Mutations in a nanobody designed against an HCP-like protein

The target was an HCP-like protein from Rhizophagus irregularis.

Target sequence: MYTADLGHNKAQYNLALMYKDGEGVEKDYNKTFEFSKRSAEGKYYRGVLQLGICYYEGIGTSVNKQKGYELIQEAKILEKRRTK

Starting nanobody, numbered sequentially along the chain: QVQLQESGGGLVQAGGSLRLSCTTSGLTSSIILVSWFRQAPGEEREFVGAIFWERGTTDYADSVKGRFTISRDNAKNTFYLQMNSLKTEDTAVYYCAALAFDRDGPEGLYDYWGQGTQVTVSS

Modelled complex:
């Protein structure tokens, strides 16, 4: 994965939000989950956070609160590393 | 930019009920979840429960499950902790906290805390 991939991972996160809210597209929780997962694979902290929320609330996936919790904690760690 | 203020604490007899409020202000549309914590004197802060913004999914610590309920008002600016069947071991300072990000400012993920409200359960 290239160091320049941050822009790509942010774009995938933004697509997840567009499908979550129906912004310019039909609302689609399955695509919300898919793009959140792609962004999280690139370790963009908001993508990891959104994937965790998807697992916690059952957005485009079956509820898995343990995985949701772990991902939310990972997102907090990733965010701290980016700002410090 | 999110500010939290707890209220509704007080003295209550064991077996009784009490409802705490957590009033939020600022850019509340950036809130991801609101949590309740508690801390008794000389003890570490303990997770009580949480409510997620998008779908309102709740989660609770085992010690309060079935007795405590988290909810929010229609305007989504006040969150409640309904505490039923209170026990003396529920005596603590209760805090609400919000996990949020700033949509209009510098990119970041922030934890915001209230100042706490005392709950005392007497036998």
């Amino acid at each position: 994965m290239y160091t320049a991939d941050l822009g790509h991972n942010k774009a995938q996160y933004n697509l997840a939000l567009m499908y979550k809210d129906g912004e310019g597209v039909e609302k689609d929780y399955n695509k919300t989950f898919e793009f959140s997962k792609r962004s999280a694979e690139g370790k963009y902290y908001r993508g990891v956070l959104q994937l965790g929320i998807c697992y916690y609330e059952g957005i485009g996936t079956s509820v898995n609160k343990q995985k949701g919790y772990e991902l939310i904690q990972e997102a907090k760690i990733l965010e701290k590393r980016r700002t410090k | 930019q999110v500010q939290l203020q707890e209220s509704g604490g007080g003295l209550v007899q064991a077996g009784g009920s009490l409802r705490l409020s957590c009033t939020t202000s600022g850019l509340t549309s950036s809130i991801i979840l609101v949590s309740w914590f508690r801390q008794a004197p000389g003890e570490e802060r303990e997770f009580v429960g949480a409510i997620f913004w998008e779908r309102g999914t709740t989660d609770y610590a085992d010690s309060v499950k079935g007795r405590f309920t988290i909810s929010r008002d229609n305007a989504k600016n006040t969150f409640y902790l309904q505490m039923n069947s209170l026990k003396t071991e529920d005596t603590a300072v209760y805090y609400c906290a919000a996990l949020a990000f700033d949509r209009d400012g510098p990119e970041g993920l922030y934890d915001y805390w209230g100042q706490g409200t005392q709950v005392t359960v007497s036998s």

All structures and changes in binding described here were predicted by computation, and none was measured.

1. F101D, in CDR3 of the binder, gave stronger predicted binding than the starting design. The phenylalanine had rested against target R46, whereas the aspartate formed a salt bridge with that arginine and a hydrogen bond with target Y45. Binder E107 lost its own hydrogen bond to Y45, but the charge pairing probably outweighed this. The variant became the current lead.

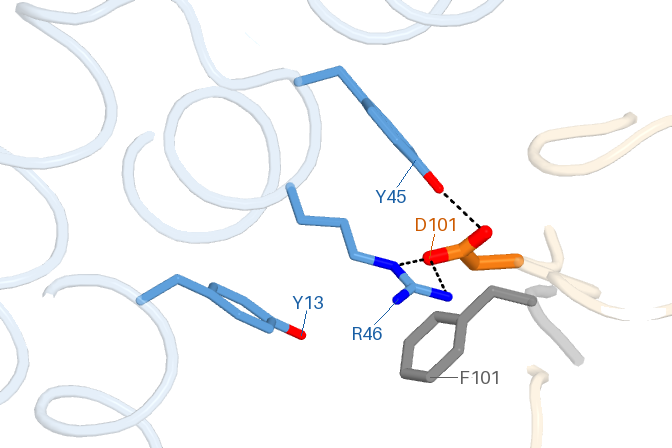
F101D near target Y13, Y45 and R46, with the old side chain in gray, the new one in orange and target residues in blue. Only one of the repeated predictions is pictured each time, with dashes for its possible hydrogen bonds; the description keeps to bonds found in a majority of the models.

2. T57V, in CDR2, scored below the current lead. The threonine had hydrogen-bonded to target E57 through both side chain and backbone. Valine, similar in shape but lacking the hydroxyl, kept only the packing, and binder R55 also lost contacts with target Y29 and G58. The hydroxyl probably helped hold this loop in place, and T57 was retained.

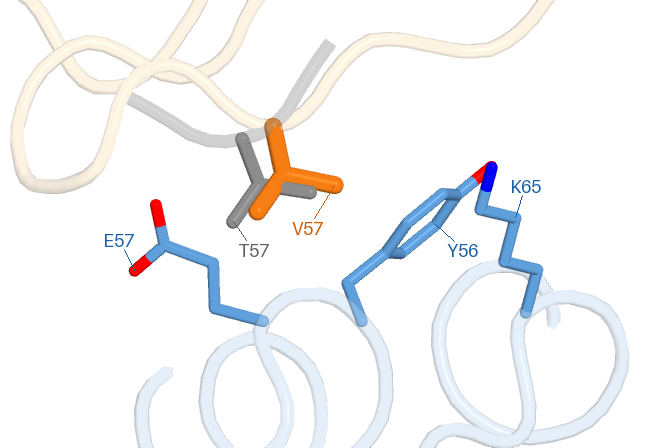
T57V beside target Y56, E57 and K65.

3. L109Q, in CDR3, was predicted to destabilize the complex severely. The leucine had lain against target Y45, A75, K76 and E79, and with glutamine the binder could no longer be placed reliably. A polar amide presumably suited this patch of ring, methyl and aliphatic carbons poorly. L109 stayed.

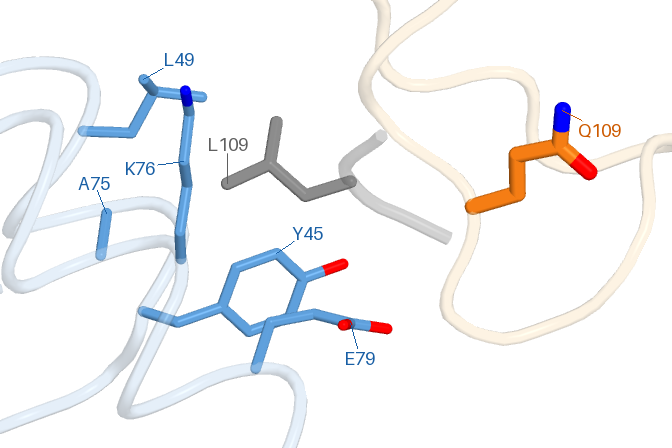
L109Q, with the variant overlaid on the earlier design's pose, near target Y45, L49, A75, K76 and E79.

4. With T57K, predicted binding was far weaker than for the current lead. Lysine could in principle pair with target E57, but no dependable binding arrangement emerged, and the mutation was discarded. Together with the valine result, this suggested that the position needed a short hydrogen-bonding side chain more than a complementary charge.

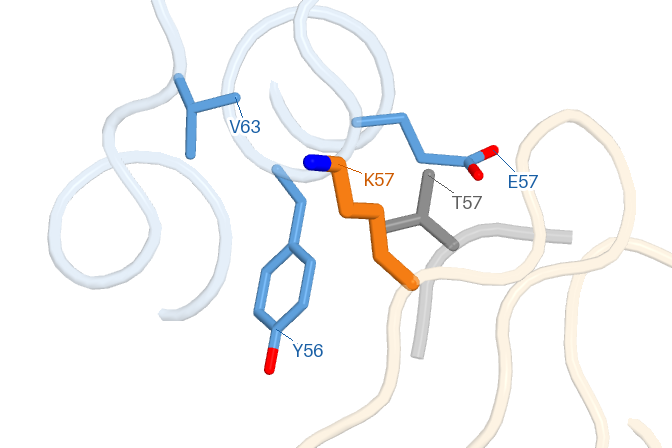
T57K near target Y56, E57 and V63.

5. The CDR3 combination D101N, E107R and L109A scored far below the current lead and left the binder's placement uncertain. It removed the charge that paired with target R46, reversed a charge that only grazed target E79, and truncated the leucine lying against target Y45 and K76. Their individual effects could not be separated, and none was kept.

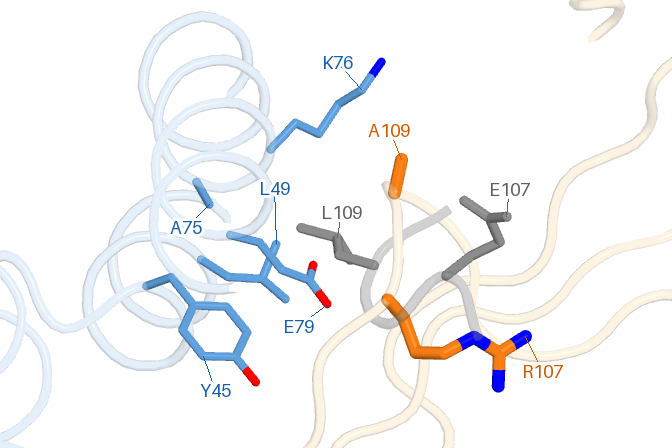
E107R and L109A near target Y45, L49, A75, K76 and E79.

6. D111R, in CDR3, left predicted binding essentially unchanged. A salt bridge with target K76 gave way to two positive charges close together, and binder L99 lost its contact with that lysine. Elsewhere, binder E54 gained a salt bridge with target K27 and binder R103 met target L17, which may have offset the losses. The current lead kept D111.

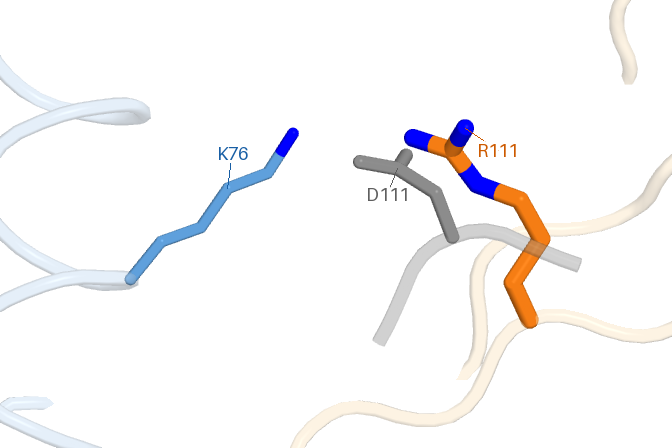
D111R beside target K76.

7. G105Q, in CDR3, was predicted to stabilize the complex. The glycine had made no lasting contact, whereas the glutamine's backbone hydrogen-bonded to target R46. Binder D102 and P106 gained backbone hydrogen bonds to target R46 and Y45, respectively, and binder R103 traded its closeness to the like-charged R46 for packing against target L17. Since the new hydrogen bonds used the main chain, replacing the flexible glycine probably favored a better loop shape. This variant became the current lead.

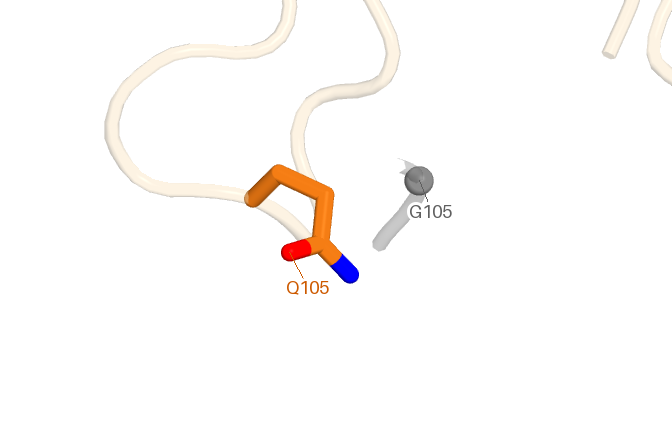
G105Q, with the old binder overlaid on the new pose and no target residue near enough to be drawn.

8. Y110R, in CDR3, weakened predicted binding. Neither side chain touched the target consistently, but backbone hydrogen bonds from binder P106 to target R46 and from binder G108 to target Y45 disappeared. The effect was probably indirect, through the conformation of this loop sequence, and the mutation was not adopted.

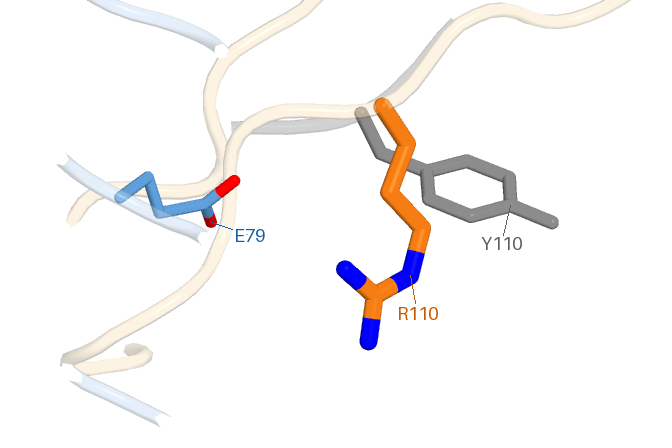
Y110R near target E79.

9. L99V, in CDR3, scored below the current lead. Leucine had packed against target K76, which valine scarcely reached. The shorter side chain, branched next to the backbone, apparently covered less of the lysine's aliphatic stem. The current lead was unchanged.

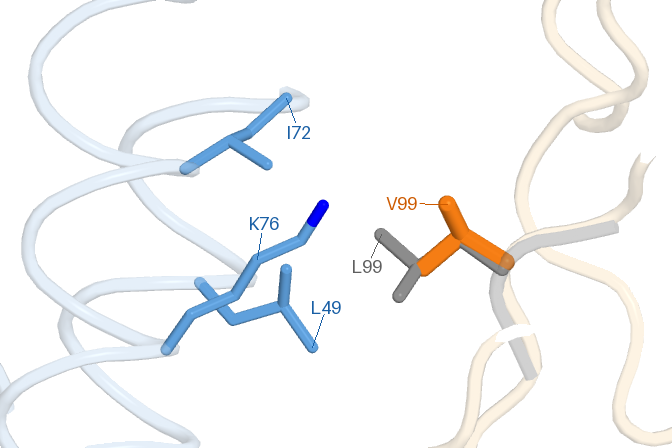
L99V near target L49, I72 and K76.

10. For T58S, in CDR2, predicted binding was much weaker. Both residues made the same backbone hydrogen bond to target K65, so the contacts did not explain the drop. Threonine's branched side chain may have supported the local backbone shape, and it was retained.

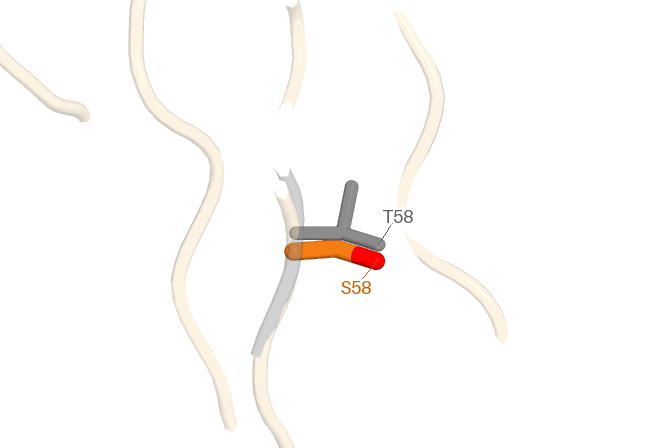
T58S, with no target residue near enough to be drawn.

11. R55F and D59L in CDR2, combined with R103W in CDR3, were predicted to destabilize the complex greatly. R55 had packed against target Y29, E57 and I59 and hydrogen-bonded to the backbone of target E57 and G58. D59 had hydrogen-bonded to target Y56, and R103 had touched target L17. With three hydrophobic replacements, no credible pose was found. Lost polar contacts were a plausible cause, although no single mutation could be blamed, and all were discarded.

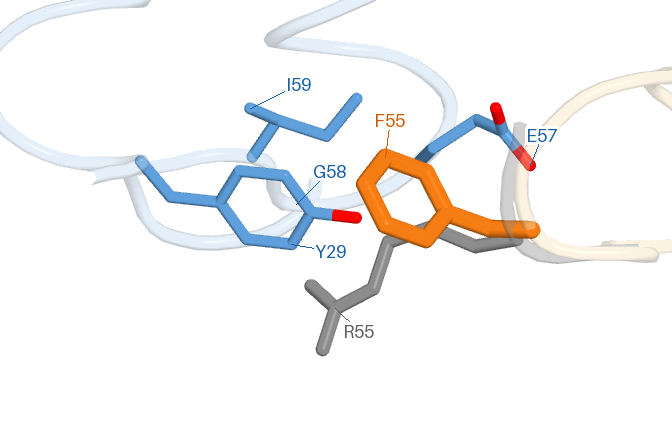
R55F, with the variant overlaid on the earlier design's pose, near target Y29, E57, G58 and I59.

12. G56L in CDR2, together with L99F and P106E in CDR3, scored above the current lead. F99 contacted target L49 and I72 as well as K76, while binder L56 kept the glycine's backbone hydrogen bond to target E57. E106 had no persistent contact, giving up the proline's backbone hydrogen bonds to target Y45 and R46. Binder Q105 also lost its bond to R46, and binder E107 gained one to target R82. Broader hydrophobic packing at position 99 was a plausible source of the gain, but was not isolated. All three mutations were carried forward.

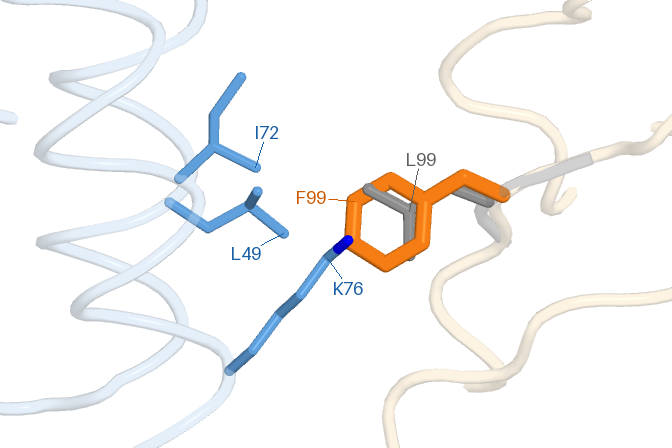
L99F near target L49, I72 and K76.

13. With I32V in CDR1 and F99D and G108S in CDR3, predicted binding was far weaker and the binder's position was unresolved. I32 had packed against target L49 and I53, F99 against target L49, I72 and K76, and G108 had only brushed the target. Shortening one hydrophobic residue and charging another probably disrupted the packing around L49, though the serine may also have contributed. The set was dropped.

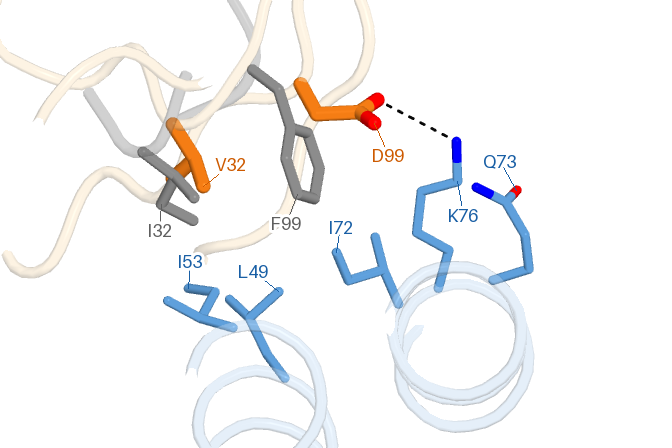
F99D and I32V near target L49, I53, I72, Q73 and K76.

14. Y110R, now made in the lead carrying G56L, L99F and P106E, strengthened predicted binding. Position 110 again had no stable target contact. However, binder E54 gained a salt bridge with target K27, R103 returned to target L17, and Q105 recovered its backbone hydrogen bond to target R46. Binder F99 lost target I72, and E107 lost its bond to target R82. The contrast with variant 8 suggested an indirect effect that depended on the surrounding sequence. This variant became the current lead.

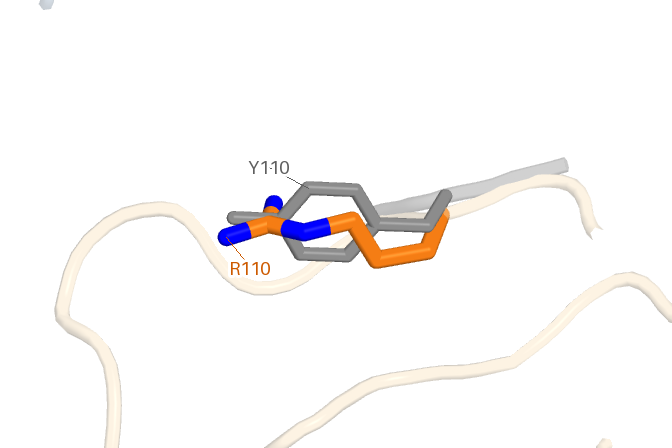
Y110R, with no target residue near enough to be drawn.

15. F52N in CDR2, with F99L and E106D in CDR3, scored far below the current lead and yielded no trustworthy pose. F52 had packed against target Y56, E57 and I72, and F99 against target L49 and K76. In this lead, E106 formed a salt bridge with target K10 and a backbone hydrogen bond with target Y45. Removing two rings and shortening the acid could each have contributed, and none of the mutations was kept.

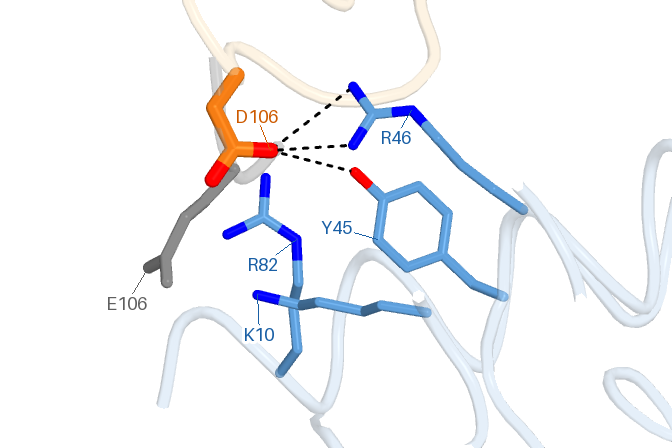
E106D near target K10, Y45, R46 and R82.

16. F99Y was predicted to destabilize the complex. Tyrosine made only marginal contact with target L49 and K76, where phenylalanine had packed. Binder L109 also lost K76, and binder R103 lost a hydrogen bond to target Y13. The added hydroxyl probably fitted this nonpolar surface poorly, so F99 was retained.

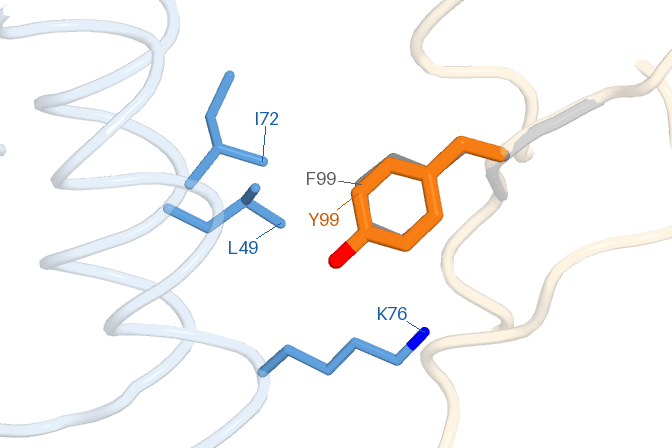
F99Y near target L49, I72 and K76.

17. F99I gave much weaker predicted binding than the current lead. Isoleucine lost target L49 and only skimmed target I72 and K76. Binder E54 lost its contacts with target K27 and Y29, and gains elsewhere, including a salt bridge between binder D111 and target K76, did not compensate. As with valine, a side chain branched near the backbone seemed unable to fill the site, and the mutation was rejected.

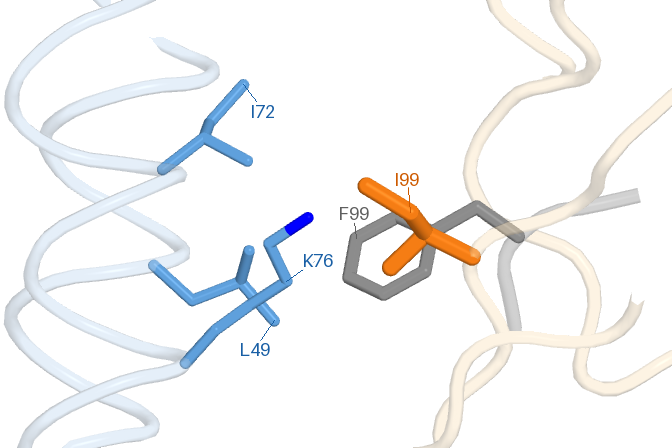
F99I near target L49, I72 and K76.

Variant 14 was the best design overall. It carried G56L, L99F, F101D, G105Q, P106E and Y110R, had a confidently modelled interface, and scored far above the starting nanobody.

Final sequence: QVQLQESGGGLVQAGGSLRLSCTTSGLTSSIILVSWFRQAPGEEREFVGAIFWERLTTDYADSVKGRFTISRDNAKNTFYLQMNSLKTEDTAVYYCAAFADDRDQEEGLRDYWGQGTQVTVSS

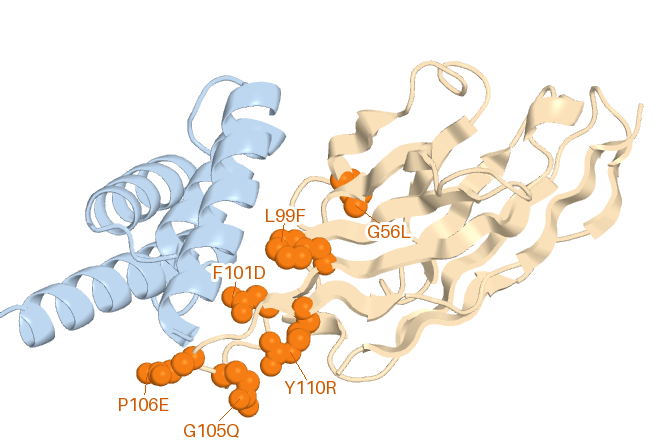
The final complex, with the target in pale blue, the binder in pale orange and side chains that differ from the start as orange spheres.

The predictions favored a binder with hydrophobic side chains against the target's helices: I32 on target L49 and I53, F52 on target Y56 and I72, F99 on target L49 and K76, and L109 on target Y45, K76 and E79. Phenylalanine outperformed tyrosine and isoleucine at binder position 99, and leucine outperformed glutamine at 109. I32 and F52 were changed only in combinations, so their importance was less certain.

Around this core, the predictions favored acidic residues facing basic ones. Binder D101 paired with target R46, the clearest case, while E54 met target K20 and K27 and E106 met target K10. In CDR2, binder T57 supplied a small hydroxyl side chain for target E57, flanked by hydrogen bonds from binder R55, T58 and D59. Binder Q105 and R110 appeared to act through loop shape, with R110 helping only in the later background.

The models argued against polar or β-branched residues at binder position 99, a polar residue at 109, and replacing the threonines at 57 and 58, even with close relatives such as valine and serine.